Engineer: The target is a bacterial type II toxin-antitoxin mRNA interferase toxin of the RelE/StbE family: MIYSVKFTHQAEEDIVRLDKPIAQHVSNKIDWLSQSIEYITPFPFGDKYKGKYKLRVGDWRVIYSFEHTTQIITVYAVRHRSEVYKI

The starting nanobody, numbered sequentially along its chain, is: QVQLQESGGGVVGPGGSLRLACAFSGRTFSDYDFAWFRQTPGEERDFVAAITDTGRYTSYGDFVEGRFTITRDNAKNTVNLQMNFLKPEDTADYYCAADVEPAGGPGNAYWGQGTQVTVSS

Folding the sequences together gives this model.
Amino acid sequence: MIYSVKFTHQAEEDIVRLDKPIAQHVSNKIDWLSQSIEYITPFPFGDKYKGKYKLRVGDWRVIYSFEHTTQIITVYAVRHRSEVYKI
Amino acid sequence: QVQLQESGGGVVGPGGSLRLACAFSGRTFSDYDFAWFRQTPGEERDFVAAITDTGRYTSYGDFVEGRFTITRDNAKNTVNLQMNFLKPEDTADYYCAADVEPAGGPGNAYWGQGTQVTVSS
Repeated sequence: MIYSVKFTHQAEEDIVRLDKPIAQHVSNKIDWLSQSIEYITPFPFGDKYKGKYKLRVGDWRVIYSFEHTTQIITVYAVRHRSEVYKI
Repeated sequence: QVQLQESGGGVVGPGGSLRLACAFSGRTFSDYDFAWFRQTPGEERDFVAAITDTGRYTSYGDFVEGRFTITRDNAKNTVNLQMNFLKPEDTADYYCAADVEPAGGPGNAYWGQGTQVTVSS
């Protein structure tokens, strides 16, 4: 099953600010996620984004949630790993 | 074939310490982020700690309150969780998880079988 993808306002701003090659790579992996979410075990995220999951895309992390009953993935943010984990 | 094997669980009194280990094999250890989660019966898994593939960044669940430390040892292909000042509330099954970006194809988060930690009177 292919899930629909929704983006929060913050996620849209995050993606717009990426260099084009990075934005394309991120978009490709989100598309992959929408087709694959039922077949994978999502990696849970830490307390800052409790109840959310992360998808590794190079040095970037896509923060998302999903709902099986509605088949929607919601993308909340796209952040560099240095902003996601504390030094 | 990625394999994760947790060890180091056991029974300890309140205020005690345990050191958990997660042995990783089957793929290149240095490509993976690692995390520890815990679970009590009937509940969802709670995030405990995470460490990036380079070891440069870590994060911890709020309940950890500075009591636990995640480390990785590239020479032994292990991830450790040093657990100090243990409380009865820390009683749970502890799971190691590994994550990587899929290279040209889909990947999964990988989970171990868990190691039980019991903190009792």

Analyst: All structures and binding changes here are computed, and none is confirmed by measurement.

Engineer: N108S changes a CDR3 asparagine that grazes the target's Tyr39, Ile40 and Thr41. Is predicted binding weaker or stronger?

Analyst: Weaker. No reliable pose emerges, and such light contacts don't explain the loss.

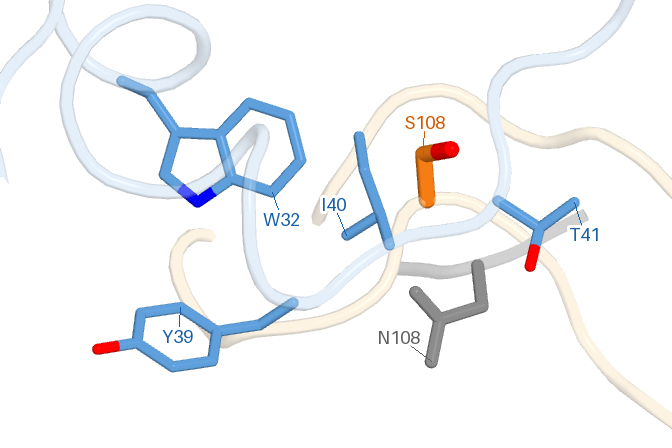
N108S beside target Trp32, Tyr39, Ile40 and Thr41, with the old side chain gray, the new one orange and target residues blue. These views use one predicted model apiece and draw its polar contacts as dashes; the discussion ignores those that don't recur across predictions.

Engineer: D99N+N108P changes that asparagine along with CDR3's Asp99, which meets the target's Phe43, salt-bridges Lys54 and hydrogen-bonds to Arg56 through its own backbone. Is the modelled effect enhancing, neutral or detrimental?

Analyst: Detrimental, again without a dependable pose. The lost charge or proline's rigidity could be responsible, but this candidate can't separate them.

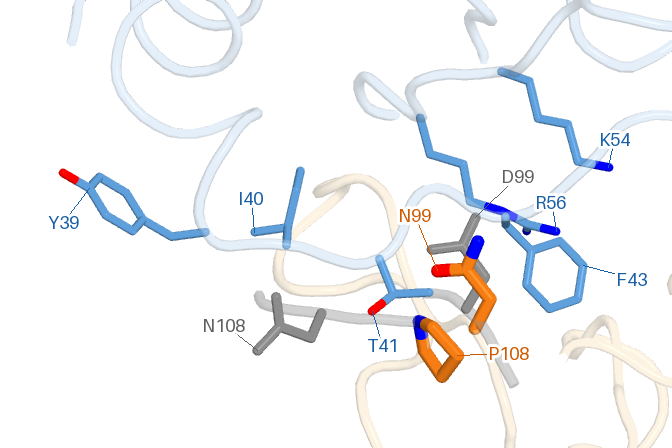
D99N+N108P with target Tyr39, Ile40, Thr41, Phe43, Lys54 and Arg56.

Engineer: D99E lengthens that same aspartate facing the target's Phe43, Lys54 and Arg56. Is predicted binding enhanced?

Analyst: Yes, greatly, making this the running best. Glu99 keeps the packing and salt bridge and hydrogen-bonds to the backbone of target Arg56, while binder Gly104 gains a backbone hydrogen bond to target Trp32. The extra methylene probably gives the carboxylate a better reach.

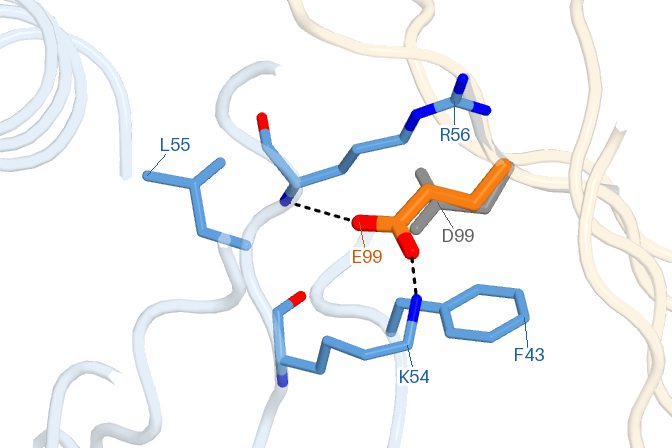
D99E with target Phe43, Lys54, Leu55 and Arg56.

Engineer: A109M enlarges a CDR3 alanine resting on the target's Phe43. Weaker or stronger?

Analyst: Much weaker in the prediction, with no trustworthy pose. The space beside that ring is probably too tight for methionine.

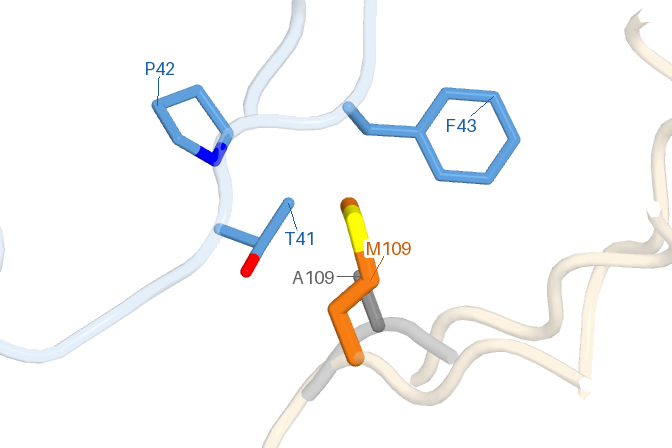
A109M with target Thr41, Pro42 and Phe43.

Engineer: T58I replaces a CDR2 threonine that shares a backbone-to-backbone hydrogen bond with the target's Lys86. How would you classify its effect?

Analyst: Neutral for computed affinity, so it isn't kept. Ile58 lies against target Ile87, but the bond to Lys86 goes, as does binder Gly104's to target Trp32. The changes may cancel.

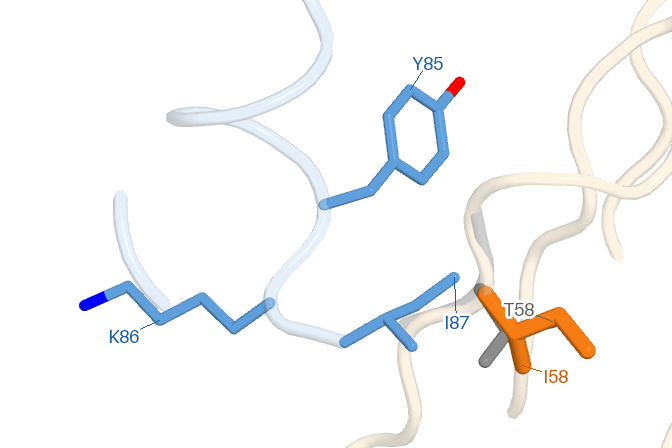
T58I with target Tyr85, Lys86 and Ile87.

Engineer: T52D+P106A alters CDR2's Thr52, which sits against the target's Tyr85, and CDR3's Pro106, which brushes its Tyr39 and Ile40. Does modelled binding improve?

Analyst: Yes, and both swaps join the running best. Asp52 stays against target Tyr85 and adds a salt bridge to Arg81, while Ala106 makes no lasting contact. The new charge pair is a plausible cause, though neither swap is isolated.

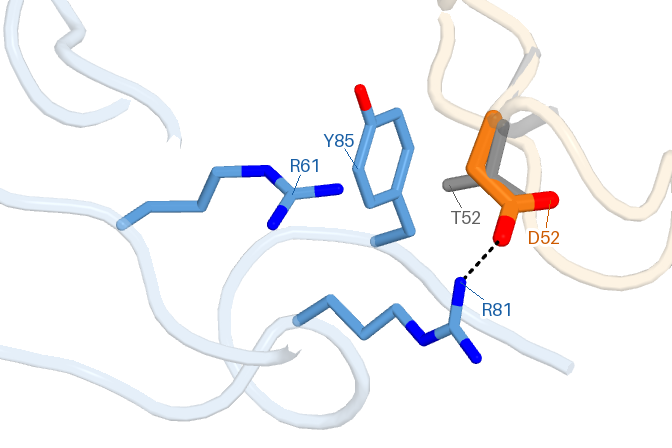
T52D with target Arg61, Arg81 and Tyr85.

Engineer: G107D puts an acid in place of a CDR3 glycine with no stable target contact. Is binding expected to be weaker or stronger?

Analyst: Neither, so glycine stays. Asp107 only skims target Tyr39, and binder Thr58 loses its backbone bond to target Lys86. The added charge seems to find no partner.

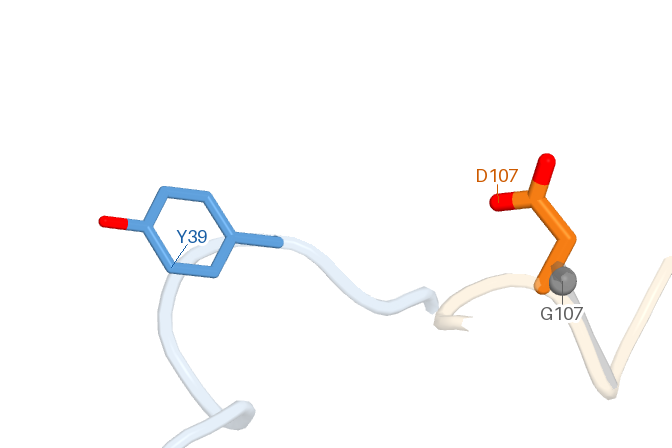
G107D with target Tyr39.

Engineer: G104M replaces a CDR3 glycine now lightly touching the target's Trp32. Enhancing, neutral or detrimental?

Analyst: Detrimental to predicted binding. Met104 finds no steady contact, and a salt bridge between binder Asp46 and target Lys50 disappears. The loop may need glycine's flexibility here.

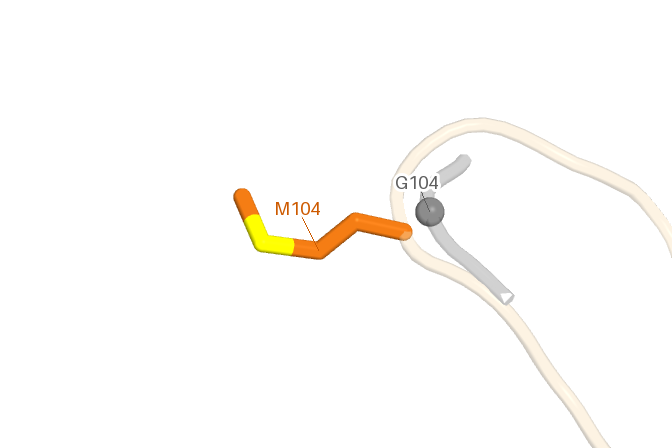
G104M, with no target residue near enough to draw.

Engineer: D33N neutralizes CDR1's Asp33, which salt-bridges the target's Lys54, Arg56 and Arg61 and also leans on Arg56. Is binding enhanced?

Analyst: No, it is predicted to fall sharply, and the pose is uncertain. Asparagine is nearly the same size, so this basic cluster most likely needs the negative charge.

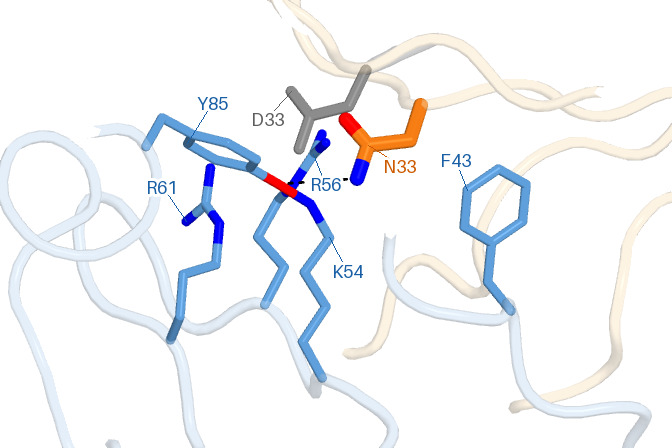
D33N with target Phe43, Lys54, Arg56, Arg61 and Tyr85.

Engineer: E99Q+G104N changes the glutamate that engages the target's Phe43, Lys54 and Arg56 backbone, plus the glycine by its Trp32. Weaker or stronger?

Analyst: Weaker, as modelled. Gln99 contacts target Phe43 and Lys54 and bonds to the lysine's backbone, but the salt bridge is gone. Asn104 holds no contact, and binder Tyr57 and Thr58 release target Ile87 and Lys86. Losing either the charge or the glycine could account for it.

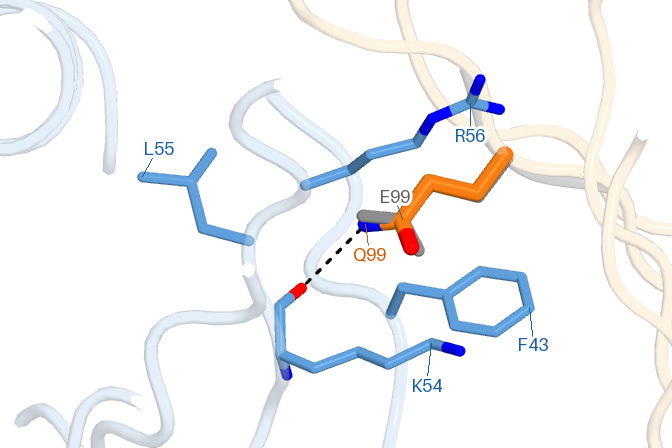
E99Q with target Phe43, Lys54, Leu55 and Arg56.

Engineer: A97L enlarges a CDR3 alanine lying against the target's Phe43. How does its computed effect classify?

Analyst: Strongly detrimental. Leu97 reaches both Phe43 and Pro44 on the target, but binder Asp46, Tyr57 and Asp62 lose contacts with target Lys50, Ile87 and Asp47, respectively. The bulk probably wedges the surfaces apart.

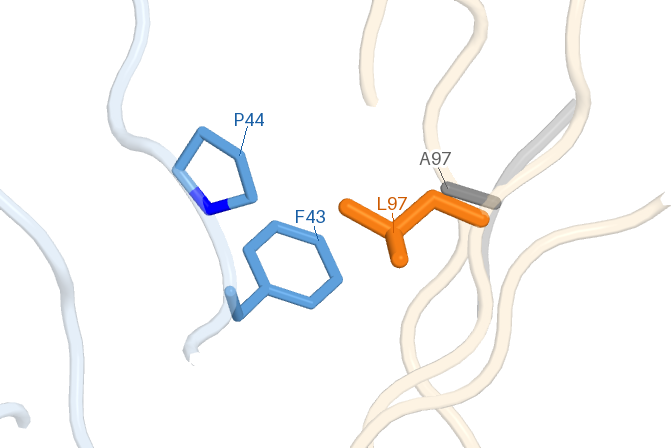
A97L with target Phe43 and Pro44.

Engineer: A98Y replaces the neighboring alanine, which only grazes the target's Phe43. Does it enhance predicted binding?

Analyst: No, it greatly diminishes it. Tyr98 still hardly meets that ring, and the binder shifts. Its Phe37, Phe47 and Ser59 pick up target Thr41, Pro44 and Gly46, but its Asp33 loses target Arg56 and Arg61. Accommodating tyrosine appears to disrupt that charge pairing.

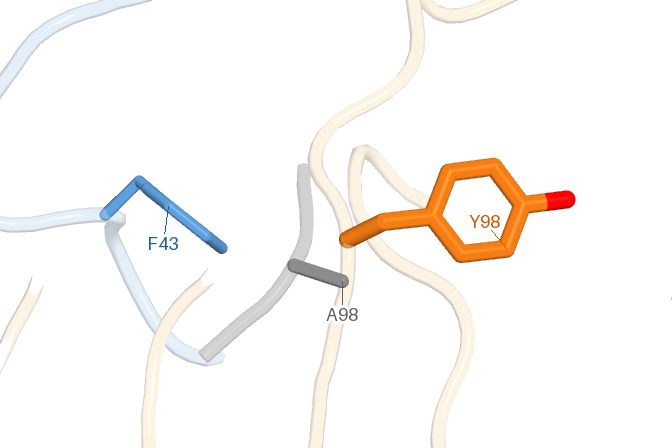
A98Y with target Phe43.

Engineer: T58W+E101N changes the threonine bonded to the target's Lys86 backbone, plus CDR3's Glu101. That glutamate salt-bridges target Lys29, hydrogen-bonds to His25 and the Gly58 backbone, and lies along Arg56 and Val57. Weaker or stronger?

Analyst: Far weaker by prediction, with no credible pose. A shorter, neutral side chain probably can't sustain Glu101's network, though the bulky tryptophan may contribute.

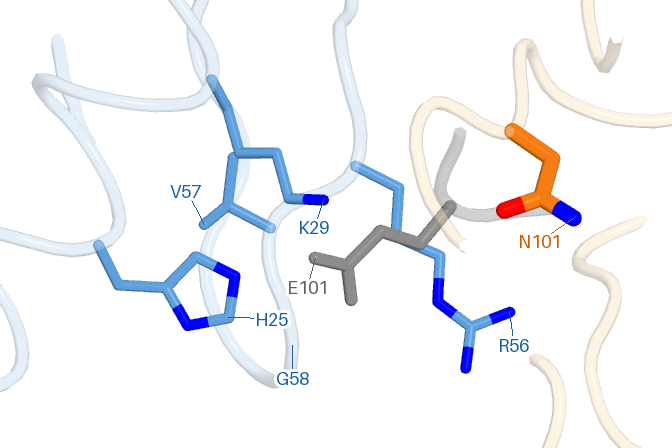
E101N with target His25, Lys29, Arg56, Val57 and Gly58.

Engineer: D53Y replaces a CDR2 aspartate that rests on the target's Arg56 and salt-bridges both it and Arg81. Enhancing, neutral or detrimental?

Analyst: Enhancing for modelled affinity, and it enters the running best. Tyr53 lies against target Arg81 and the pose moves. Binder Asp31 gains a backbone bond to that arginine, binder Phe37 trades target Pro44 for Thr41, and binder Phe47 takes over Pro44. Binder Asp33 loses target Arg56. Aromatic rings pack well against arginine, and the new fit may outweigh the lost salt bridges.

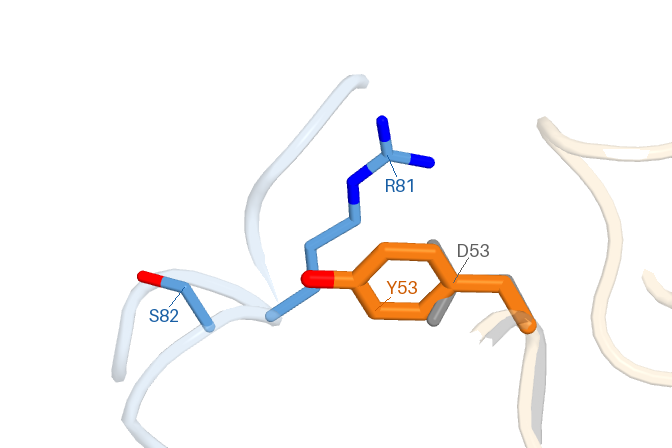
D53Y with target Arg81 and Ser82, the old binder laid onto the new pose.

Engineer: P102N replaces a CDR3 proline that nestles against the target's Trp32 and Leu55 and bonds through its backbone to target Lys29. Is binding enhanced?

Analyst: No, a large drop is predicted. Asn102 has no persistent contact. Binder Glu101 gains a backbone bond to target Lys29 but loses that salt bridge and its His25 packing, and binder Ser59 leaves target Asp47. Proline likely both covers a hydrophobic patch and braces the loop.

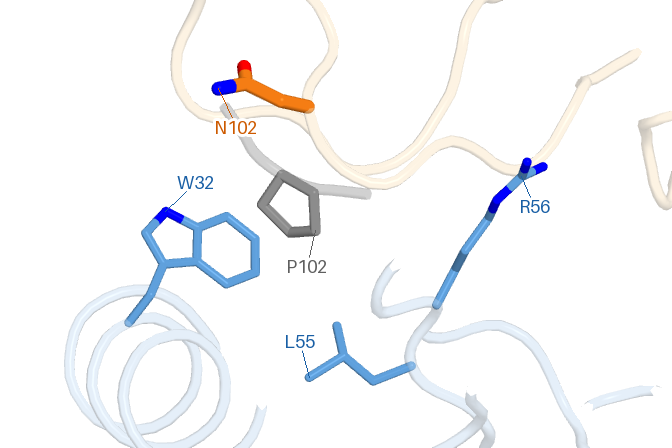
P102N with target Trp32, Leu55 and Arg56.

Engineer: D52G removes the side chain of CDR2's Asp52, which now contacts only the target's Tyr85. Weaker or stronger?

Analyst: Weaker, as computed. Gly52 loses that contact. Binder Asp33 and Tyr53 engage the tyrosine instead, while binder Ser59 loses target Gly46 and Asp47, and binder Tyr60 its bond to Asp47. Closing the gap may pull the other contacts loose.

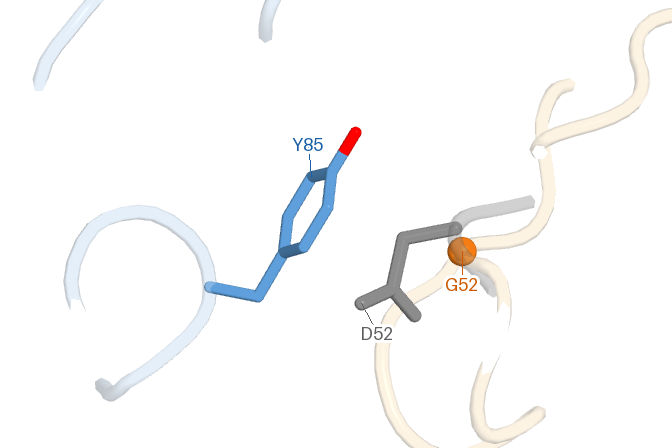
D52G with target Tyr85.

Engineer: Which candidate is best overall?

Analyst: The one carrying T52D+D53Y+D99E+P106A, predicted to bind far better than the start, with a confidently modelled interface: QVQLQESGGGVVGPGGSLRLACAFSGRTFSDYDFAWFRQTPGEERDFVAAIDYTGRYTSYGDFVEGRFTITRDNAKNTVNLQMNFLKPEDTADYYCAAEVEPAGGAGNAYWGQGTQVTVSS

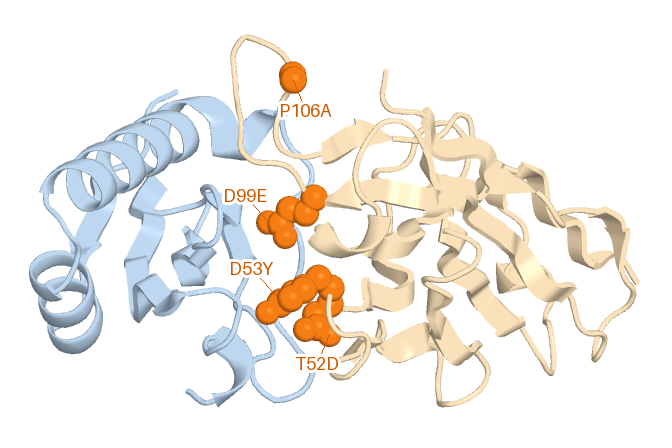
The final complex, target pale blue and binder pale orange, with side chains that differ from the start as orange spheres.

Engineer: What does this target want from a binder?

Analyst: The predictions favor acids facing its basic residues: binder Asp33 at target Lys54 and Arg61, the longer glutamate at binder position 99 for target Lys54 and the Arg56 backbone, and probably binder Glu101 at target His25 and Lys29. They also favor close packing, with binder Tyr53 on target Arg81, a side chain at binder position 52 on target Tyr85, and binder Pro102 on target Trp32 and Leu55.

Around target Phe43 they favor small side chains, so avoid enlarging the binder's alanines at 97, 98 and 109. They also argue against neutralizing its Asp33 or replacing its Pro102, and for keeping its Gly104 and Asn108, whose modest contacts may understate their role in shaping CDR3.